# Substitutions in a nanobody designed against a DUF424 protein

The target was a DUF424 domain-containing protein from Nanoarchaeota: MIFLKKIESKDGLILILCDKDLYGKEFSEGEVVISINDFYIGEEVNEVEPSILEEAIMINAIGKEAIDILIKNSILKDDDIGEIRYVKGVPYIFIVKDEV

The starting binder was a 126-residue nanobody: QVQLQESGGGLVQAGGSLRLSCAASGGDETLLAMAWFRQAPGKAREFAAGINIQMYIRDYEDSVKGRFTISRDNAKNTMYLQMNSLKPEDTAVYYCAARGLSSRNPDVRDQGNYYWGKGTQVTVSS

Computed backbone of the complex, before any changes:
């Protein structure tokens, strides 16, 4: 179960995927702080429609379930796995798509 | 172009607090990052604190972590820097910076492709 937050921007659709079970937690490692507050609240889903994932110009994800959804839908490919970052073992990634 | 308006700077005694504000307006693209950089006299502009807007991930320079808190009000498109336990070495001009989607760079520490405010002076006396 994840939160799926959709943001309509002037530039296009932005998606934020966050594991629901991270809600209310804070992670800090070194200089970086991630707080899973009400900012992350969105539609509660187990899957995301491929068409929305393809439409989005930016996809941001935090948590193992959120990342697994991106892998399952081929949004995160082998070349992208090394770009996953971690804070206290919690994975997160920013994906900004090329326009072409 | 996004316009950045800083406020809240001033003179304060060591151990005191200040809260800086930066309102972003007039932009024609989605913002990815906002940050505070500071420049002491005779020194390079250095990262102080930043926030990834789309994930609310906050990052702090070591010397300010635990004393400074960055936050953002999405409804007002305004970033704040709460500065507590101020020290004379915090004396600097504080610049608000913002970066848009066209840069494709959400990294708050990178100075490239930032739009910059005019800066606000913070002076901490002994």
């Amino acid at each position: 179960m994840i939160f799926l937050k959709k943001i309509e921007s002037k530039d296009g659709l932005i998606l934020i995927l966050c594991d629901k079970d991270l809600y209310g937690k804070e992670f800090s490692e070194g200089e970086v702080v991630i707080s899973i507050n009400d900012f992350y609240i969105g539609e509660e889903v187990n899957e995301v429609e491929p068409s929305i994932l393809e439409e989005a110009i930016m996809i941001n994800a935090i948590g193992k379930e959120a990342i697994d959804i991106l892998i399952k839908n081929s949004i995160l490919k082998d070349d992208d796995i090394g770009e996953i970052r971690y804070v206290k073992g919690v994975p997160y990634i920013f994906i900004v798509k090329d326009e072409v | 172009q996004v316009q950045l308006q800083e406020s809240g700077g001033g003179l304060v005694q060591a151990g005191g607090s200040l809260r800086l504000s930066c309102a972003a307006s007039g932009g024609d693209e989605t913002l990815l990052a906002m940050a505070w950089f500071r420049q002491a006299p005779g020194k390079a502009r250095e990262f102080a604190a930043g926030i990834n807007i789309q994930m609310y991930i906050r990052d702090y320079e070591d010397s300010v972590k635990g004393r400074f808190t960055i936050s953002r009000d999405n409804a007002k498109n305004t970033m704040y820097l709460q500065m507590n336990s101020l020290k004379p070495e915090d004396t600097a001009v504080y610049y608000c910076a913002a970066r848009g989607l066209s840069s494709r760079n959400p990294d708050v520490r990178d100075q490239g492709n930032y739009y910059w405010g005019k800066g606000t002076q913070v002076t901490v006396s002994s």

The site lay mostly on the target's strands, with hydrophobic residues such as I34, M58, Y92, F94 and V96 flanked by charged loops and by helical F39 and Y40. The binder's CDR2 ran alongside the V33 strand, while CDR1 and CDR3 reached the loop around D11. Numbering is sequential along each chain and follows no antibody scheme. All structures and outcomes here were computed, and none was confirmed by experiment.

## R58→S/R109→L

The binder's R58, in CDR2, paired its backbone with target V33, packed against it, and bonded to E26 and S35. R109, in CDR3, formed a salt bridge with target E31. The mutant was predicted to be about as good a binder as the starting design, which remained the current lead. S58 kept only the backbone hydrogen bond, and L109 rested against E31. Apparently neither salt bridge was essential.

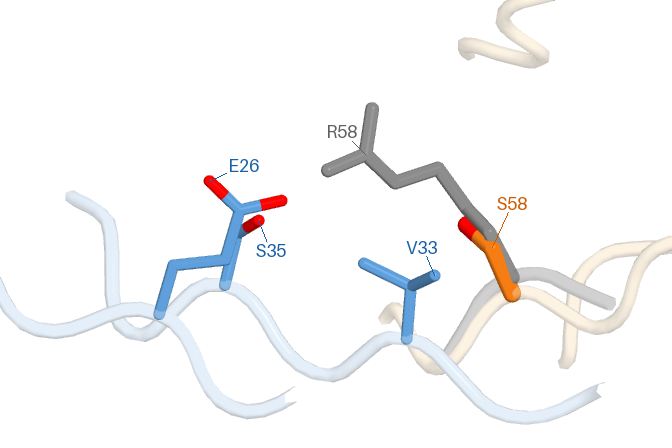
R58→S near target E26, V33 and S35, with the old side chain gray, the new one orange and target residues blue. Only one of the repeated predictions is pictured each time, with dashes for its possible hydrogen bonds; the description keeps to bonds found in a majority of the models.

## I57→V/R104→F

The binder's I57, in CDR2, sat against target I34, Y92 and F94. R104, in CDR3, lay on target V96 and hydrogen-bonded to the K97 backbone. In the model, this mutant may well bind less tightly than the current lead. It had no reliable pose, so its contacts could not explain the result or distinguish between the substitutions.

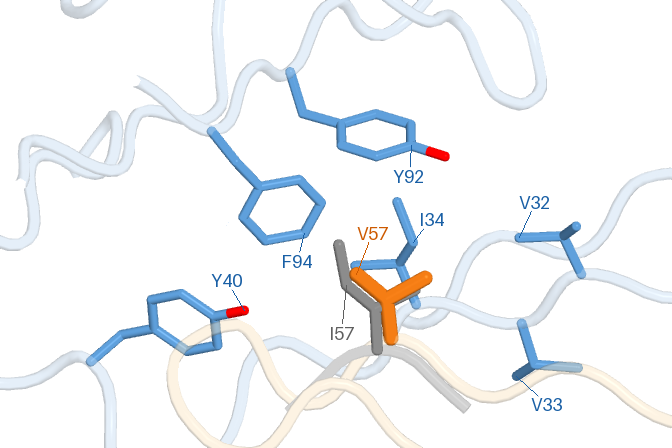
I57→V with target I34, Y92 and F94.

## D28→T/N52→R

The binder's D28, in CDR1, lay against target K10 and made a backbone hydrogen bond to it, while N52, in CDR2, touched target F94. With these substitutions, the target was predicted to be engaged about as well as by the current lead. T28 only grazed K10. R52 stayed on F94 and bonded to target N60, but binder M55 and I57 lost touch with F94, so gains and losses may have cancelled.

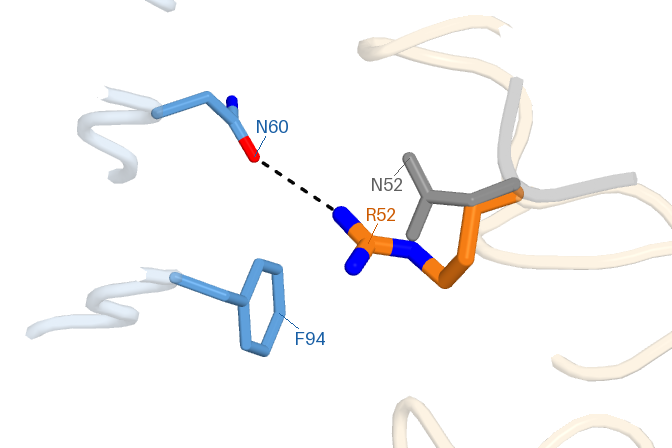
N52→R beside target N60 and F94.

## M55→V/I57→L

The binder's M55, in CDR2, reached target Y40, N60, I62 and F94, close to I57 on its hydrophobic patch. The mutant was computed to be a worse binder than the current lead. V55 kept the backbone hydrogen bond to Y40 but no longer packed against Y40 or I62, whereas L57 kept the old contacts and added target V32. A short, branched residue may fill the space at 55 poorly, although the leucine could also have contributed.

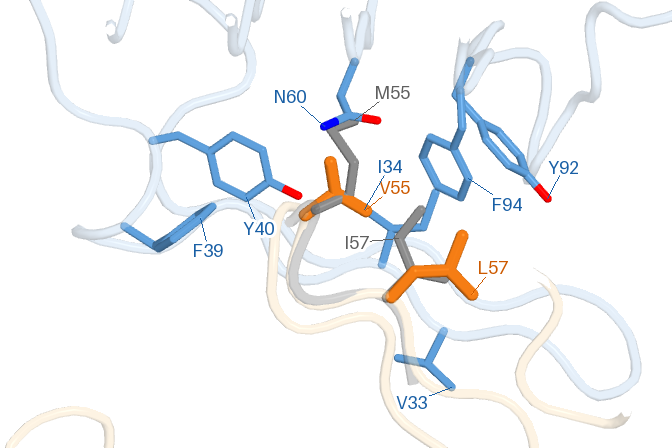
M55→V/I57→L among target I34, Y40, N60, Y92 and F94.

## D28→K

This substitution reversed the charge of the binder residue lying against target K10. Taken alone, it gave a mutant expected to bind about as tightly as the current lead. K28 made almost no contact with K10, suggesting that the original interaction was worth little.

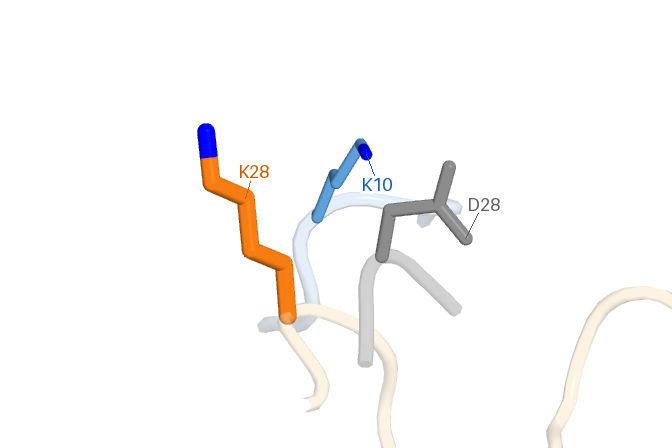
D28→K next to target K10.

## D28→T

Threonine again replaced the binder aspartate beside target K10, this time by itself. The modelled target was engaged about as well as by the current lead. T28 hardly reached K10, and binder R109 lost its salt bridge to target E31. Position 28 seemed indifferent to charge, and the earlier N52→R now also looked roughly neutral.

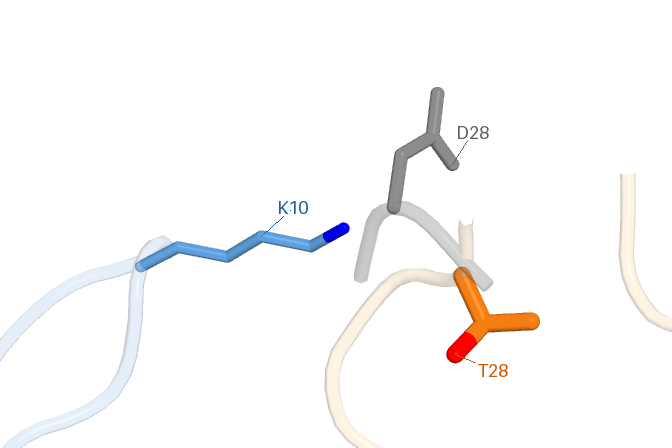
D28→T next to target K10.

## Y56→M/P106→T

The binder's Y56, in CDR2, only brushed the target around N37, F39 and Y40, while P106, in CDR3, rested on target F94. The mutant was predicted to be a better binder and became the current lead. M56 packed against F39, and T106 stayed on F94. Flexible methionine may settle against the aromatic ring more easily than tyrosine did, but threonine also changed the loop's backbone freedom, and neither substitution was tried separately.

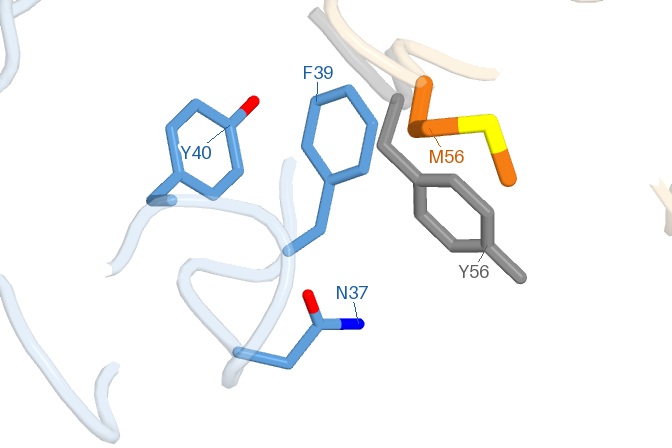
Y56→M near target N37, F39 and Y40.

## M55→L

The binder's M55 still lay among target Y40, N60, I62 and F94. With leucine there, the model suggested binding about as tight as the current lead's, and methionine was retained. L55 kept the backbone bond to Y40 and packed against N60, Y92 and F94, while binder Q54 gained contact with target N60. A sizeable aliphatic side chain seemed sufficient, even without sulfur.

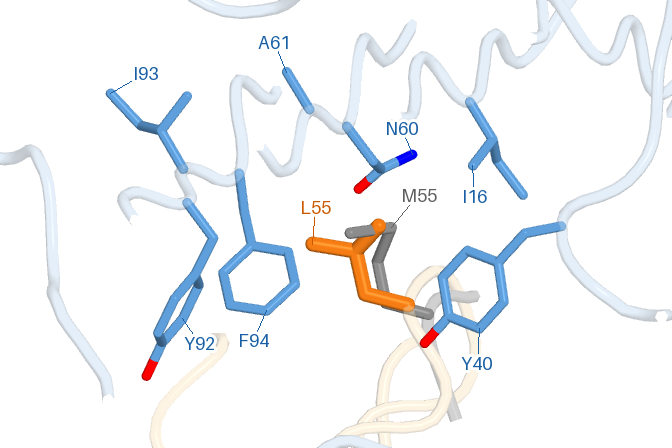
M55→L among target Y40, N60, Y92 and F94.

## R58→K/R109→K

In the current lead, binder R58 bonded to the target's V33 backbone and to S35, and R109 paired with target E31. With lysine at both positions, predicted engagement of the target improved, and this mutant became the current lead. K58 kept just the backbone bond, and K109 preserved the salt bridge. No new contact accounted for the gain.

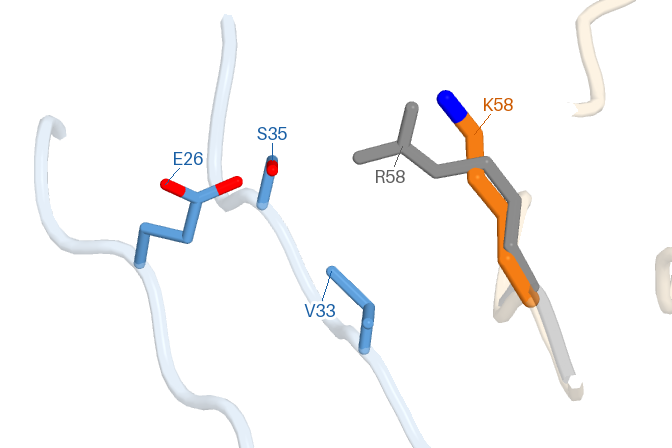
R58→K near target E26, V33 and S35.

## N52→K/L101→P

The binder's N52 touched target F94, and L101, in CDR3, lay across target D11, I57 and V96. The mutant was predicted to be a far worse binder than the current lead. K52 still met F94, but P101 retained only D11. Hydrogen bonds from binder T30 to target S9 and from binder T106 to target R85 also disappeared. Since position 52 had tolerated arginine, proline was the likelier cause: it gave up hydrophobic contact and may have distorted the loop.

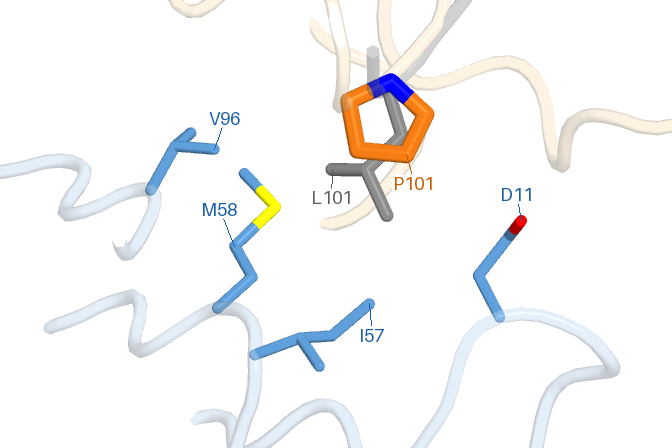
L101→P with target D11, I57, M58 and V96.

## D59→N

The binder's D59, in CDR2, pressed against target E31, bringing like charges together. Taken alone, the asparagine mutant was expected to bind more tightly, and it became the current lead. N59 only skimmed target E31 and V32, while binder M55 gained contact with target I16. Asparagine keeps nearly the same shape without the charge, so relief of repulsion was the likely benefit.

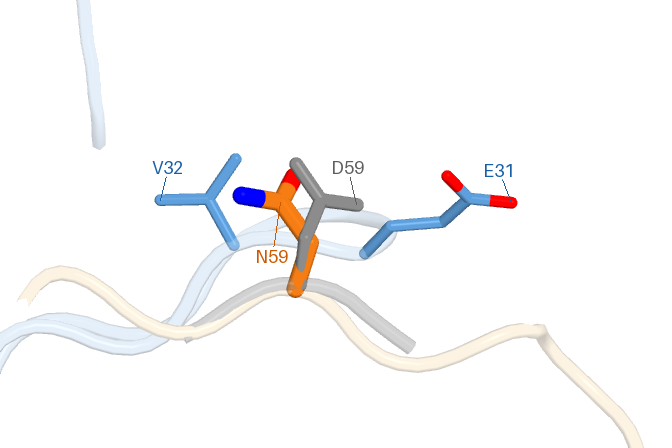
D59→N beside target E31 and V32.

## R104→Q/K109→Y

The binder's R104 now formed a salt bridge with target D98 as well as contacting V96 and the K97 backbone, and K109 paired with target E31. With both replaced, the target was engaged less well in the model than by the current lead. Q104 kept V96 and K97 but lost D98, while Y109 packed against E31 and hydrogen-bonded to it. Removing positive charge opposite these acidic residues probably hurt, though the earlier tolerance of L109 points more toward position 104.

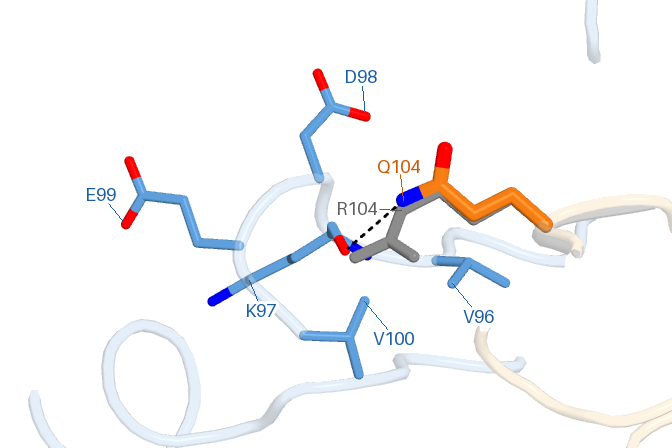
R104→Q along target V96, K97 and D98.

## I57→V/R104→K

The binder's I57 still met target I34, Y92 and F94, and R104 lay along target V96, K97 and D98. The mutant was computed to be a better binder and became the current lead. V57 kept the same partners with a smaller side chain. K104 packed against V96 and D98 without arginine's salt bridge or hydrogen bond, so the contacts did not explain the improvement. Valine's presence here suggests that phenylalanine caused the trouble in I57→V/R104→F, although the surrounding sequence had since changed.

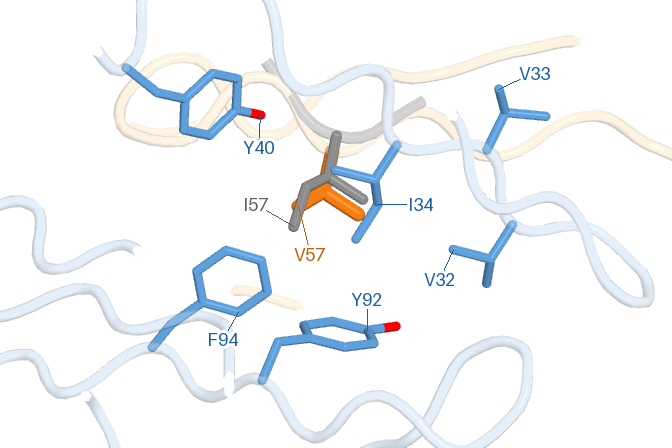
I57→V with target I34, Y92 and F94.

## K58→L

The binder's K58 held target V33 only through a backbone hydrogen bond. The leucine mutant may well bind as tightly as the current lead, according to the prediction, and lysine was retained. L58 kept that bond and added packing against V33. As with serine earlier, the backbone pairing seemed to matter more than the side chain.

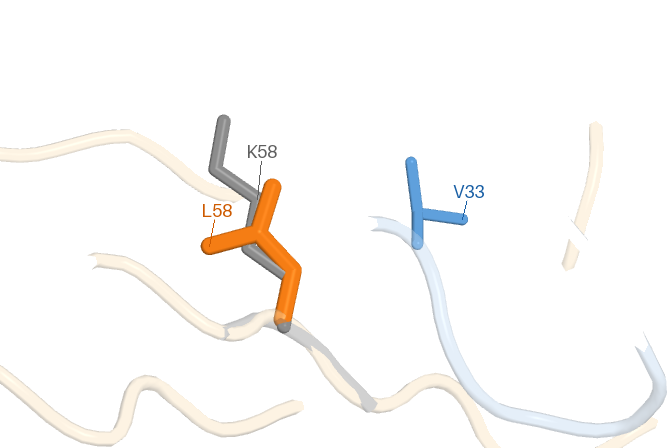
K58→L against target V33.

## T30→I/K104→R

The binder's T30, in CDR1, hydrogen-bonded to target S9 and D11, while K104 lay on target V96 and D98. With these substitutions, predicted engagement was worse than for the current lead. I30 packed against target S9, D11 and I14 but kept only its backbone bond to D11. R104 bonded to the target's K97 backbone and E99. Losing threonine's hydroxyl beside a polar loop was a plausible cost, but the return to arginine may also have reversed part of the previous gain.

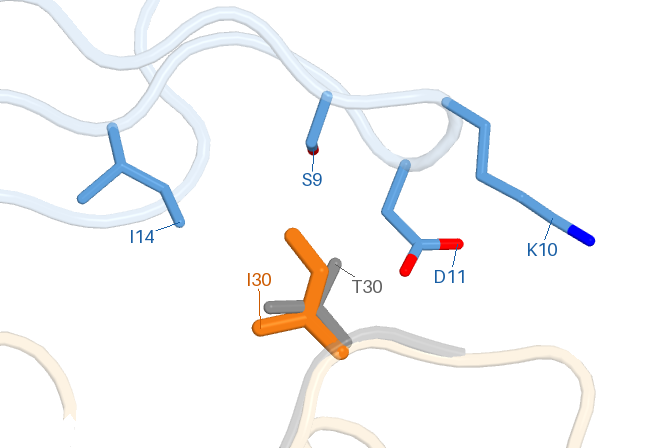
T30→I near target S9, D11 and I14.

## L101→Y/K109→G

The binder's L101 covered target I57, M58 and V96, and K109 made its salt bridge with target E31. The mutant was modelled as a worse binder than the current lead. Y101 reached target D11 and the K97 backbone but lost M58, while G109 made no consistent contact. Either a poorer fit of the aromatic ring or the loss of the whole side chain at 109 could explain the decline.

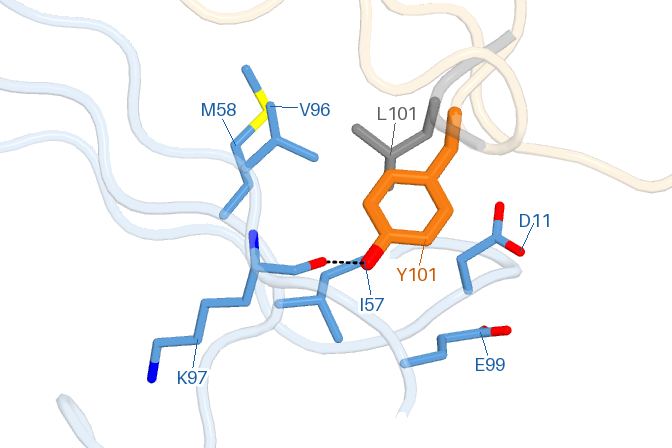
L101→Y among target D11, I57, M58, V96 and K97.

## K58→R/L101→R

The binder's K58 was paired with the target's V33 backbone, and L101 occupied the patch formed by target I57, M58 and V96. The double arginine mutant was expected to bind less tightly than the current lead. R58 added packing against V33. R101 bonded to the target's K97 backbone and E99 but lost V96. Given the tolerance at binder position 58, placing a charge on the hydrophobic patch was the more likely problem.

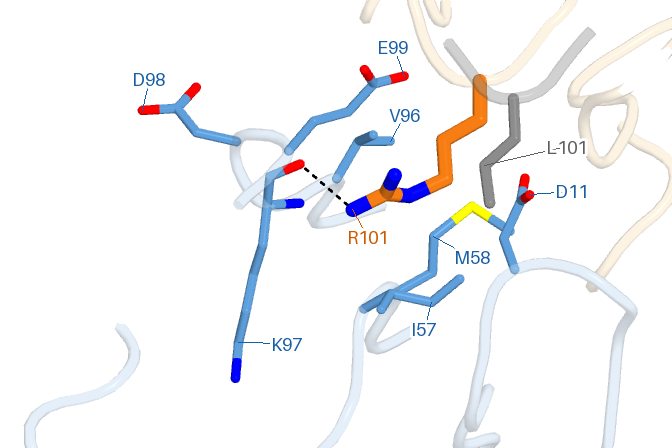
L101→R with target I57, M58, V96, K97 and E99.

## L32→Q

The binder's L32, in CDR1, packed against target M58. With glutamine in place, the target was predicted to be engaged less well than by the current lead. Q32 scarcely reached M58, and binder K104 lost contact with target D98. A polar amide was probably a poor replacement for leucine against methionine.

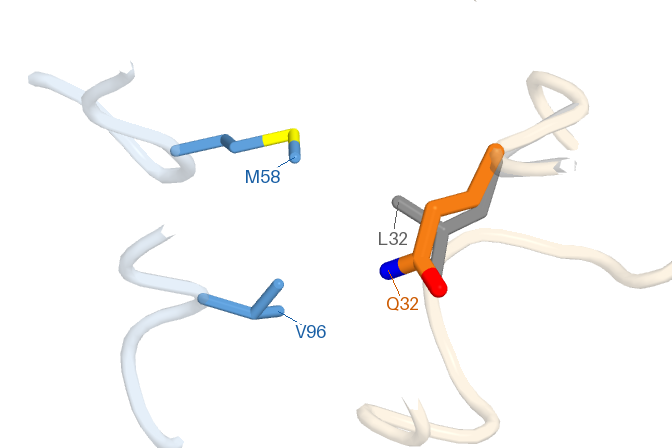
L32→Q near target M58 and V96.

## The final design and what the target wants

The best design overall carried Y56→M/I57→V/R58→K/D59→N/R104→K/P106→T/R109→K. It had a confidently modelled interface and was predicted to bind far better than the starting nanobody.

Its sequence was: QVQLQESGGGLVQAGGSLRLSCAASGGDETLLAMAWFRQAPGKAREFAAGINIQMMVKNYEDSVKGRFTISRDNAKNTMYLQMNSLKPEDTAVYYCAARGLSSKNTDVKDQGNYYWGKGTQVTVSS

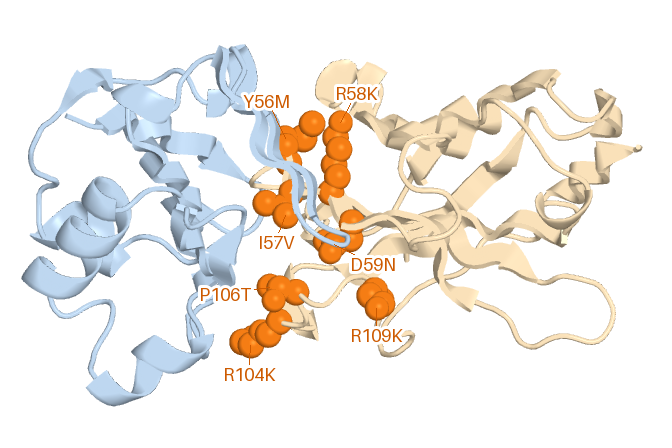
The whole final complex, with the target pale blue, the binder pale orange and the side chains that differ from the start shown as orange spheres.

The predictions favored aliphatic side chains over the target's hydrophobic surface. In the binder, that meant methionine or leucine at 55 near Y92 and F94, methionine at 56 against F39, valine at 57 against I34, Y92 and F94, and leucines at 32 and 101 on target M58 and its surroundings. Binder residues 58 and 60 paired their backbones with target V33 and E31, and the side chains at 28 and 58 could vary considerably.

At the polar edges, the predictions favored binder T30 beside target S9 and D11, a neutral residue at 59 beside target E31, and lysines at 104 and 109 facing target D98 and E31. Binder T106, on target F94 and bonded to R85, also belonged to the preferred combination.

The clearest features to avoid were an acid at binder position 59 and a polar residue such as glutamine at 32, since single substitutions isolated both. Evidence from paired substitutions also argued against proline, tyrosine or arginine at 101, valine at 55, isoleucine at 30, uncharged residues at 104 and glycine at 109. New polar contacts at the rim did not appear to compensate for lost hydrophobic packing.